The target was the chemotaxis phosphatase CheX-like protein from Pseudonocardiaceae.

Target sequence: MTEALPVPKQVRDVLSDLFNKDVTVNIADVPSADDVSAVAVYTRDPGMTLHGVIGFDLQLAANAAAAMGLVPPGGAEACVEDGELSGLLTDILKEVCNILTVLFTRDGGPHVKFNALYTPAAAITGDIRPHLAALGNRLDLKVDIAGGYKGGMLSVVATP

Starting nanobody binder, numbered sequentially along the chain: QVQLQESGGGLVQPGGSLRLSCAASGSGIGFNPDGWYRQAPGKQREQVATIRAIINTNYADSVKGRFTISRDNAKNTVYLQMNSLKPEDTAVYYCNAREFSISKPGTKSWGQGTQVTVSS

The predicted pose of the binder on its target:
């Protein structure tokens, strides 16, 4: 059996715990490749084998990082207007991505780790993009964050 | 299992400095050390300093201006720089981190503690 991804409620609870804010999630369609602006890559031992990826649209990437770091919503808005994350929000998003390793972790499963974050969209290499488009073992969510932040799209995609 | 290892404690004279470290080991789970606590003999464990994300810090009033918490995400380690130490800072210092999990609400993990003694 392919390793099961969490259900939407579990993703919501992890995000709410992480941001210390109310979070809502809703199942969504697979996003267009053009809408994904940041990708976190996760590997498993041995051999740093690709285990999965998490994709963010720009709005969620900026707002999730801002919420995590207690940066005001205006800081996220500025990044969205600029079309890319600031250095500060990129660094905070890396911490978010490191914690989101738990979305791939199961008792008795492989040891999974966060490998790298690729952003902006132009930095997402051609060897990574097919994994974002892979059908099958995936969870696509519309995420909304309380506290004046804006939401966006989250895709969790595991390899078989 | 996440394991937290404190180090850097010791005996120091009043006015001295120490730097504590707390490293997480064995982590394939998305968690980080997030704070320092201390417990003096006969007292309850108390919060000393916390850090959220890479920049959001809080301190107990008794240590503000003297202690600084910081984090190195690449090493999954949190530090406590303690300056201008006083005898009342004598305690066992524990690091605490949150272990995130999809199967249960986030739980706190504690280290074994490192002794700090401030005396002549």

All structures and outcomes were computed rather than measured, with changes in binding inferred from how a structure prediction model scored each variant's interface.

## Mutant 1: positions 28, 29, 31 and 53

With aspartate in place of Gly28, phenylalanine in place of Ile29, glutamate in place of Phe31 and glutamate in place of Ala53, the binder was far inferior by the score to the starting design, which was kept. No reliable pose emerged. The CDR1 residues had only grazed the target, whereas Ala53 in CDR2 had packed against target Met68 and Ile92. A carboxylate may suit that hydrophobic site poorly, but no mutation was tested alone.

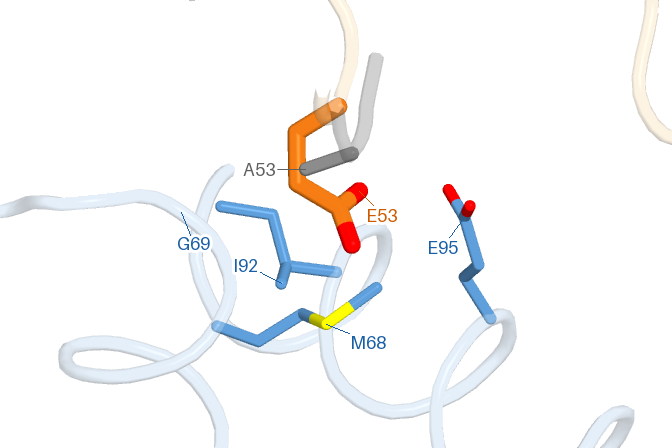
Glutamate in place of Ala53, overlaid on the earlier pose near target Met68, Ile92 and Glu95, with the old side chain gray, the new one orange and target residues blue. These views use one predicted model apiece and draw its polar contacts as dashes; a bond that most other predictions lack is treated as absent in the text.

## Mutant 2: position 106

Alanine in place of Gly106 improved the modelled interface and was carried forward. This CDR3 position went from brushing target Asp17 to packing against it and forming a hydrogen bond to it through the binder's backbone. The added methyl group probably supplied contact surface while restricting the flexible loop.

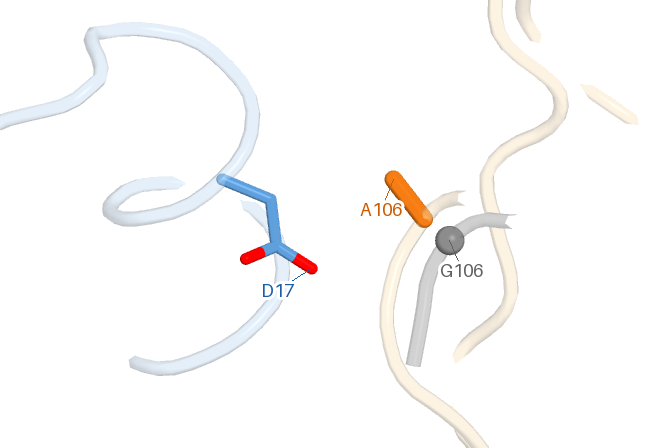
Alanine in place of Gly106, beside target Asp17.

## Mutant 3: position 102

Proline in place of Ile102 in CDR3 left the score essentially level with the best design so far and was not adopted. Both residues packed against target Pro6, Gln10 and Val102, and proline traded contact with target Leu103 for Val14. This largely nonpolar patch appeared to accept either shape.

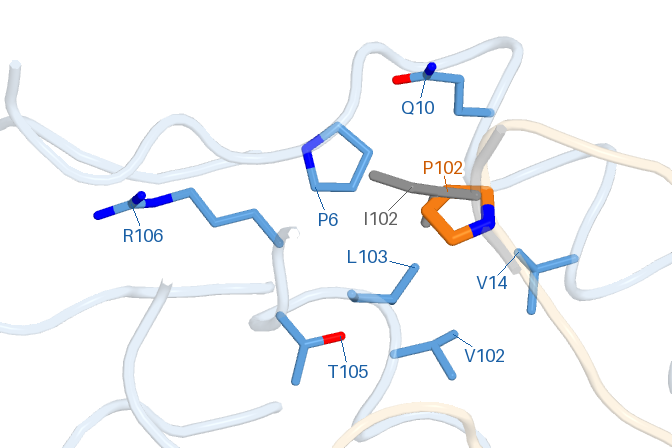
Proline in place of Ile102, among target Pro6, Gln10, Val14, Val102 and Leu103.

## Mutant 4: position 105

The mutant with arginine in place of Pro105 was superior by the score and became the best design so far. Proline had made only marginal contact with target Asp17. Arginine packed against target Asp13 and Asp17 and formed salt bridges with both, while binder Arg98 gained a hydrogen bond to the backbone of target Leu18. These aspartates lie a helical turn apart, an arrangement that plausibly suited a long side chain with a broad, positive tip.

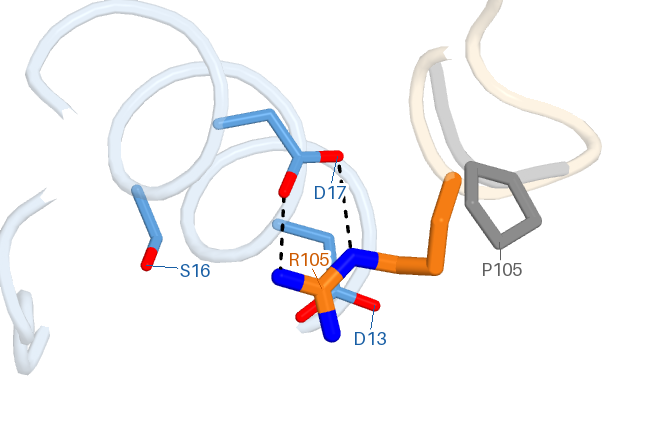
Arginine in place of Pro105, beside target Asp13, Ser16 and Asp17.

## Mutant 5: position 27

Arginine in place of Ser27 made no appreciable difference to the score and was not retained. Either side chain at this CDR1 position packed against target His111, and the new charge found no salt-bridge partner. Binder Ile54 gained contact with target Leu88, without evident benefit.

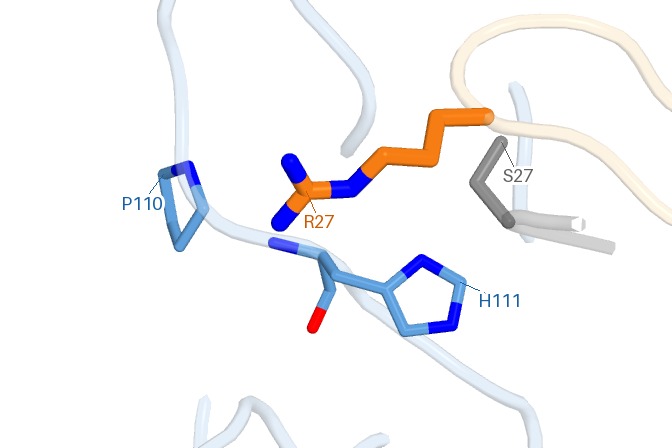
Arginine in place of Ser27, near target Pro110 and His111, with the old binder overlaid on the new pose.

## Mutant 6: position 100

With leucine in place of Phe100, the modelled interface deteriorated sharply, and the mutation was rejected. The CDR3 phenylalanine had packed against target Asp17, Leu18 and Ile99, but leucine kept only the Leu18 contact. Binder Arg105 also lost its salt bridge to target Asp13. The smaller side chain was apparently unable to span the site as the ring had.

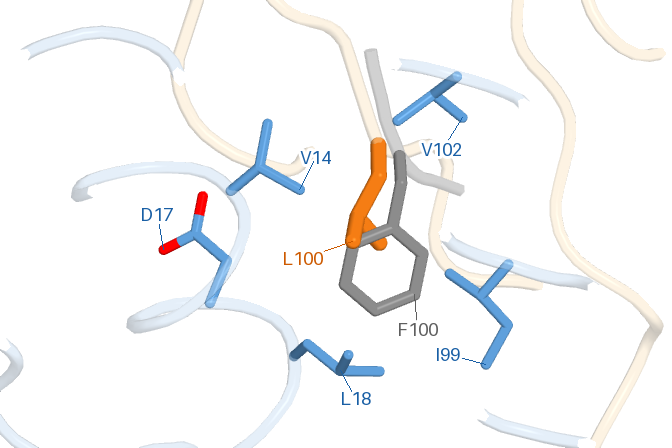
Leucine in place of Phe100, near target Asp17, Leu18 and Ile99.

## Mutant 7: position 32

Glycine in place of Asn32 was inferior by the score, so asparagine stayed. This CDR1 residue had hydrogen-bonded to target Glu95 and packed against target Ile99, whereas glycine held no consistent contact. The hydrogen bond from binder Arg98 to the target's Leu18 backbone also disappeared. A small amide seemed well matched to a site with neighboring acidic and nonpolar groups.

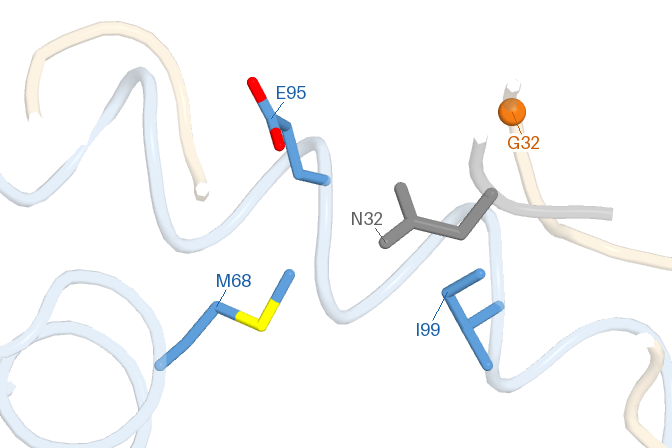
Glycine in place of Asn32, near target Met68, Glu95 and Ile99.

## Mutant 8: positions 29, 100, 101 and 105

Combining valine in place of Ile29, methionine in place of Phe100, threonine in place of Ser101 and glutamine in place of Arg105 gave a far inferior score, and none was kept. Binder Val29 lost the packing on target Thr101, and position 101 of the binder remained marginal. Methionine lay against target Val14 and Asp17 but missed Leu18 and Ile99, while neutral glutamine lost the salt bridges. Binder Asn32 and Arg52 also shed contacts, and new polar interactions elsewhere did not compensate. Removing the ring and the charge were plausible causes, although their shares could not be separated.

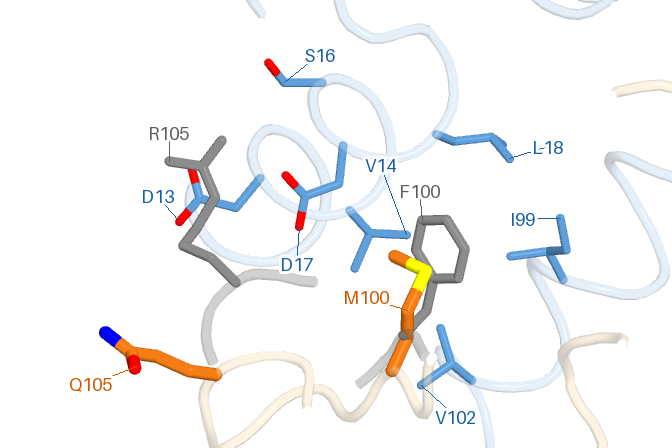
Methionine in place of Phe100 and glutamine in place of Arg105, near target Asp13, Val14, Asp17, Leu18 and Ile99.

## Mutant 9: positions 29, 30, 52 and 101

Asparagine in place of Ile29, arginine in place of Gly30, lysine in place of Arg52 and leucine in place of Ser101 together caused the modelled interface to deteriorate, and were discarded. Binder Arg30 gained a hydrogen bond to target Asn98 and packing on target Ile99, Thr101 and Val102. However, binder Asn29 had no stable contact, and binder Leu101 only skimmed the surface. In CDR2, lysine still packed on target Leu70 but lacked arginine's hydrogen bonds to the backbone of target Phe19, Ala67 and Met68. Hydrogen bonds to target Glu95 and Gln10 were lost too, and the combined losses may have outweighed the gains.

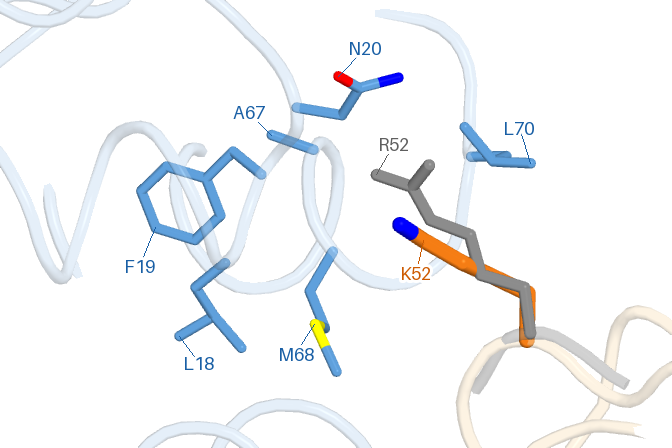
Lysine in place of Arg52, near target Phe19, Ala67, Met68 and Leu70.

## Mutant 10: position 31

The score was about the same with threonine in place of Phe31, and the mutation was not adopted. Phenylalanine had only grazed target Ile99, and threonine made similarly faint contact with target Met68, Glu95 and Ile99. Although binder Ile29 gained packing on target Val102, position 31 itself seemed to contribute little.

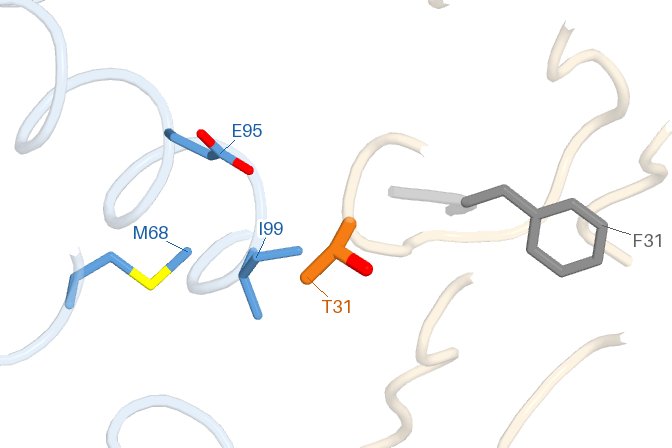
Threonine in place of Phe31, near target Met68, Glu95 and Ile99, with the old binder overlaid on the new pose.

## Mutant 11: positions 29, 100, 102 and 105

A mutant carrying threonine in place of Ile29, tyrosine in place of Phe100, valine in place of Ile102 and asparagine in place of Arg105 was inferior by the score and was set aside. Tyrosine preserved the ring's contacts, and valine kept most of isoleucine's, including the backbone hydrogen bond to target Gln10. Threonine lost the packing on target Thr101, and asparagine made no salt bridges. Binder Arg52 and Arg98 also lost hydrogen bonds to the target backbone. The missing arginine was a likely contributor, though it was not isolated here.

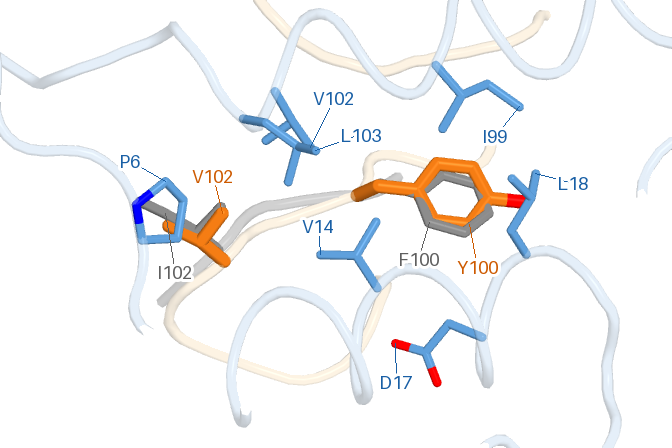
Valine in place of Ile102 and tyrosine in place of Phe100, among target Pro6, Asp17, Leu18, Ile99, Val102 and Leu103.

## Mutant 12: position 100

Glutamate in place of Phe100 was markedly inferior by the score and was rejected. The complex could not be modelled with confidence, so the new contacts were unknown. A negative charge was probably unwelcome where the ring had rested against hydrophobic Leu18 and Ile99 and acidic Asp17 of the target.

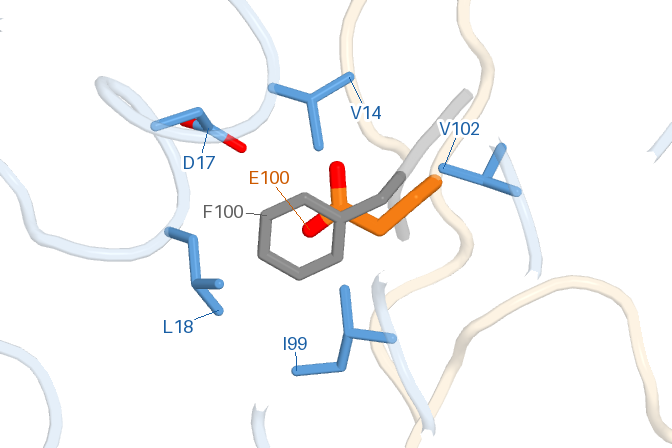
Glutamate in place of Phe100, shown with target Val14, Asp17, Leu18 and Ile99.

## Mutant 13: position 105

The modelled interface deteriorated with lysine in place of Arg105, and arginine was retained. Despite its positive charge, lysine bridged to neither target aspartate and only brushed Asp17. Binder Arg98 again lost its hydrogen bond to the backbone of target Leu18. Charge alone therefore seemed insufficient, with arginine's reach and flat guanidinium group the likely advantage.

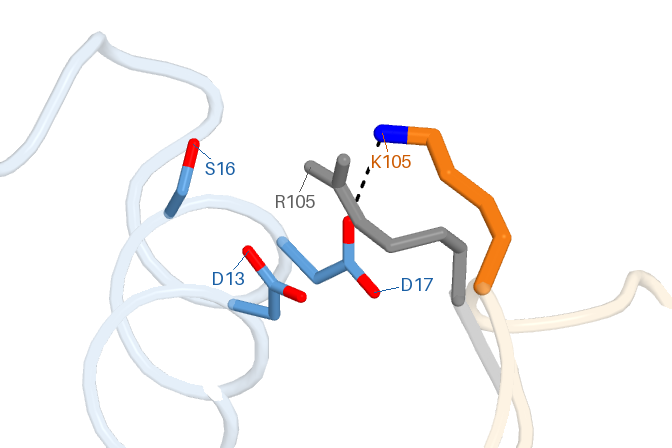
Lysine in place of Arg105, beside target Asp13, Ser16 and Asp17.

## Mutant 14: positions 28, 29, 32 and 105

Tryptophan in place of Gly28, proline in place of Ile29, valine in place of Asn32 and tryptophan in place of Arg105 produced a far inferior score, and all were dropped. No dependable pose was obtained. The mutations removed the side chains that had bonded to target Glu95, Asp13 and Asp17, and may also have distorted CDR1, but no single cause could be assigned.

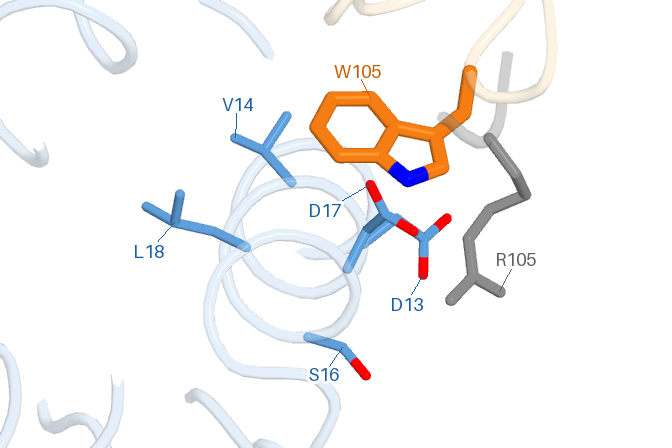
Tryptophan in place of Arg105, shown with target Asp13, Ser16 and Asp17.

## Mutant 15: position 100

Valine in place of Phe100 led to a large deterioration of the modelled interface and was not kept. It packed on target Val14 and Ile99 but no longer on Asp17 or Leu18. Binder Asn73 and Ile102 lost packing on target Glu95 and Gln10, respectively. As with leucine, hydrophobicity without the ring's size and shape appeared inadequate.

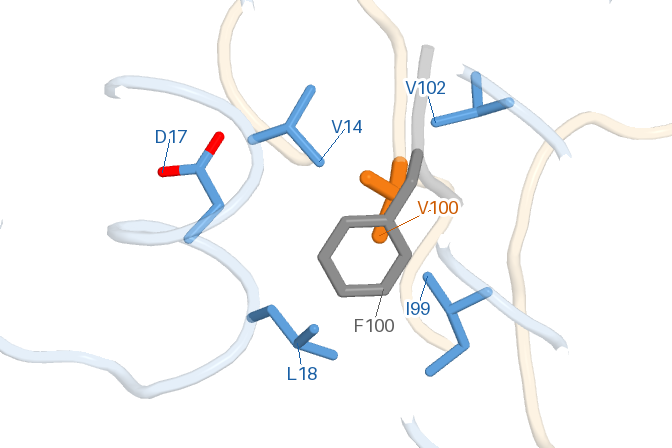
Valine in place of Phe100, near target Val14, Asp17, Leu18 and Ile99.

## Mutant 16: position 52

Serine in place of Arg52 proved inferior by the score and was discarded. It made only slight contact with target Met68, losing the hydrogen bonds to the target backbone and the packing on Leu70. Binder Asn73 also released target Glu95, and binder Arg105 lost its salt bridge to target Asp13. Together with the lysine-containing mutant, this suggested that the site needed both length and a tip able to donate hydrogen bonds in several directions.

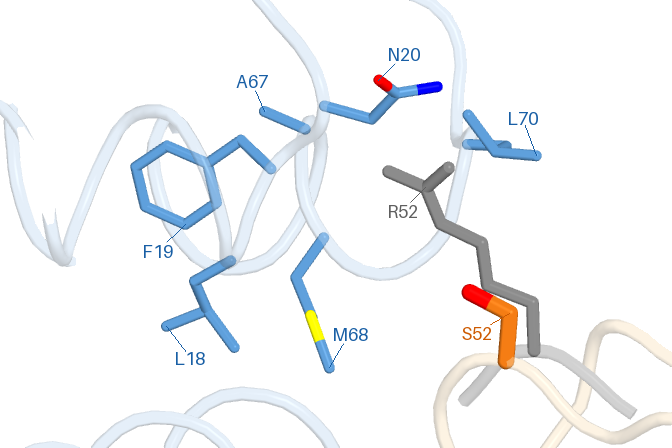
Serine in place of Arg52, near target Phe19, Ala67, Met68 and Leu70.

## Mutant 17: positions 29, 30, 31 and 101

With alanine in place of Ile29, valine in place of Gly30, leucine in place of Phe31 and isoleucine in place of Ser101, the modelled interface improved, and all four were carried forward. Binder Val30 packed against target Ile99, Thr101 and Val102, a surface that glycine had hardly reached. Binder Ala29 gave up the packing on target Thr101, and the other new side chains made little or no contact. Binder Phe100 gained target Val102, while binder Ile102 lost that contact and its hydrogen bond to target Gln10, and binder Asn73 lost its hydrogen bond to target Glu95. The valine's nonpolar packing was a plausible source of the gain, but it was not tested alone, and arginine had reached the same residues in an inferior combination.

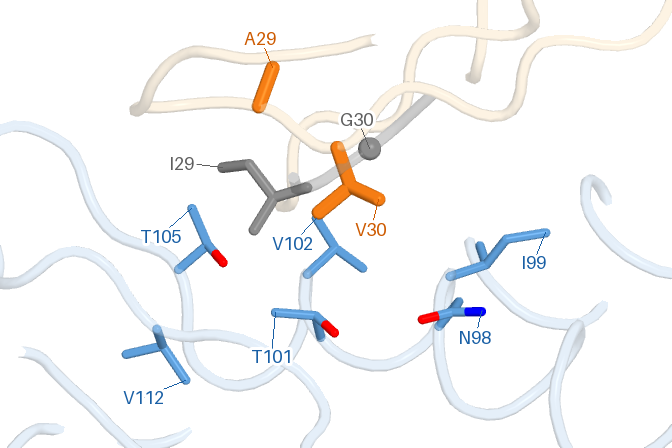
Valine in place of Gly30 and alanine in place of Ile29, near target Ile99, Thr101, Val102 and Thr105.

## Mutant 18: position 99

Valine in place of Glu99 was inferior by the score to the best design so far and was not adopted. Neither residue at this CDR3 position contacted the target consistently, so direct contacts did not explain the result. An indirect shift was possible: binder Arg52 lost hydrogen bonds to the backbone of target Phe19 and Ala67, and binder Ala53 left target Met68, while binder Ser27 and Asn73 gained contacts.

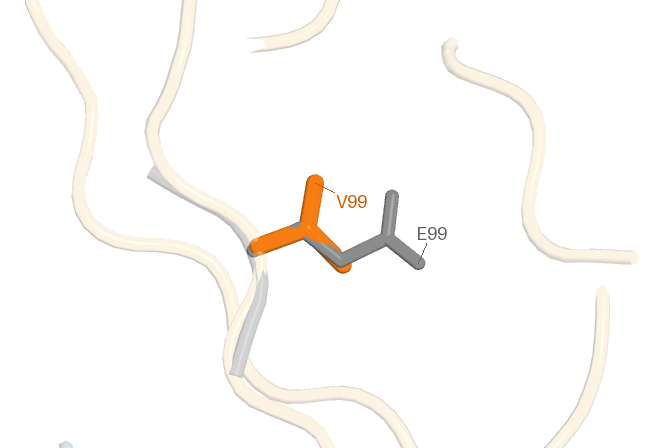
Valine in place of Glu99, with no target residue close enough to be drawn.

## Final design and the target's preferences

Mutant 17 was the best design overall, far superior to the start by the score and with a confidently predicted interface. It differed from the starting binder by Ala29, Val30, Leu31, Ile101, Arg105 and Ala106.

Final sequence: QVQLQESGGGLVQPGGSLRLSCAASGSGAVLNPDGWYRQAPGKQREQVATIRAIINTNYADSVKGRFTISRDNAKNTVYLQMNSLKPEDTAVYYCNAREFIISKRATKSWGQGTQVTVSS

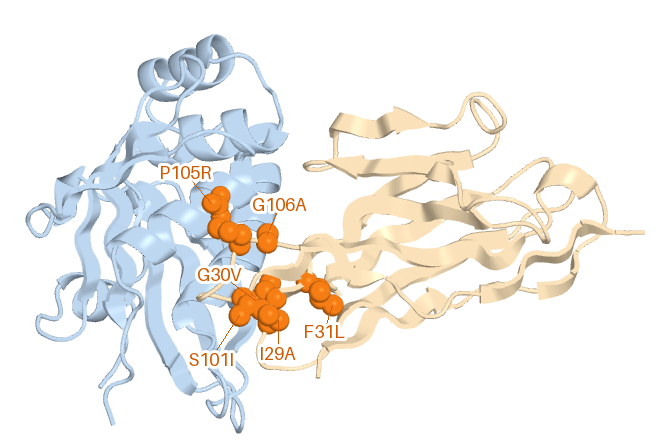
The final complex, with the target pale blue, the binder pale orange and side chains that differ from the start as orange spheres.

The predictions favored an aromatic ring at binder position 100, against target Asp17, Leu18, Ile99 and Val102. Phenylalanine was best supported, since tyrosine kept the ring's contacts but appeared only in an inferior combination. They also favored arginine at binder position 105, facing target Asp13 and Asp17, and at position 52, bonding to the backbone of target Phe19, Ala67 and Met68. Alanine at 106 added contact with target Asp17, and asparagine at 32 served target Glu95 and Ile99.

Nonpolar binder residues supplied further packing: Val30 and Ile102 on the target helix spanning Ile99 to Leu103, and Ala53 and Ile54 on target Ile92. Binder Arg98 bonded to the target backbone at Asp17 and Leu18, and framework Arg71 formed a salt bridge with target Glu95, although neither was varied. Binder positions 27, 31 and 102 tolerated the single substitutions tried.

The predictions disfavored aliphatic or acidic side chains at binder position 100, lysine at 105, serine at 52 and glycine at 32. They also disfavored valine in place of the binder's Glu99, a sign that a residue without steady target contact could still matter to the modelled interface.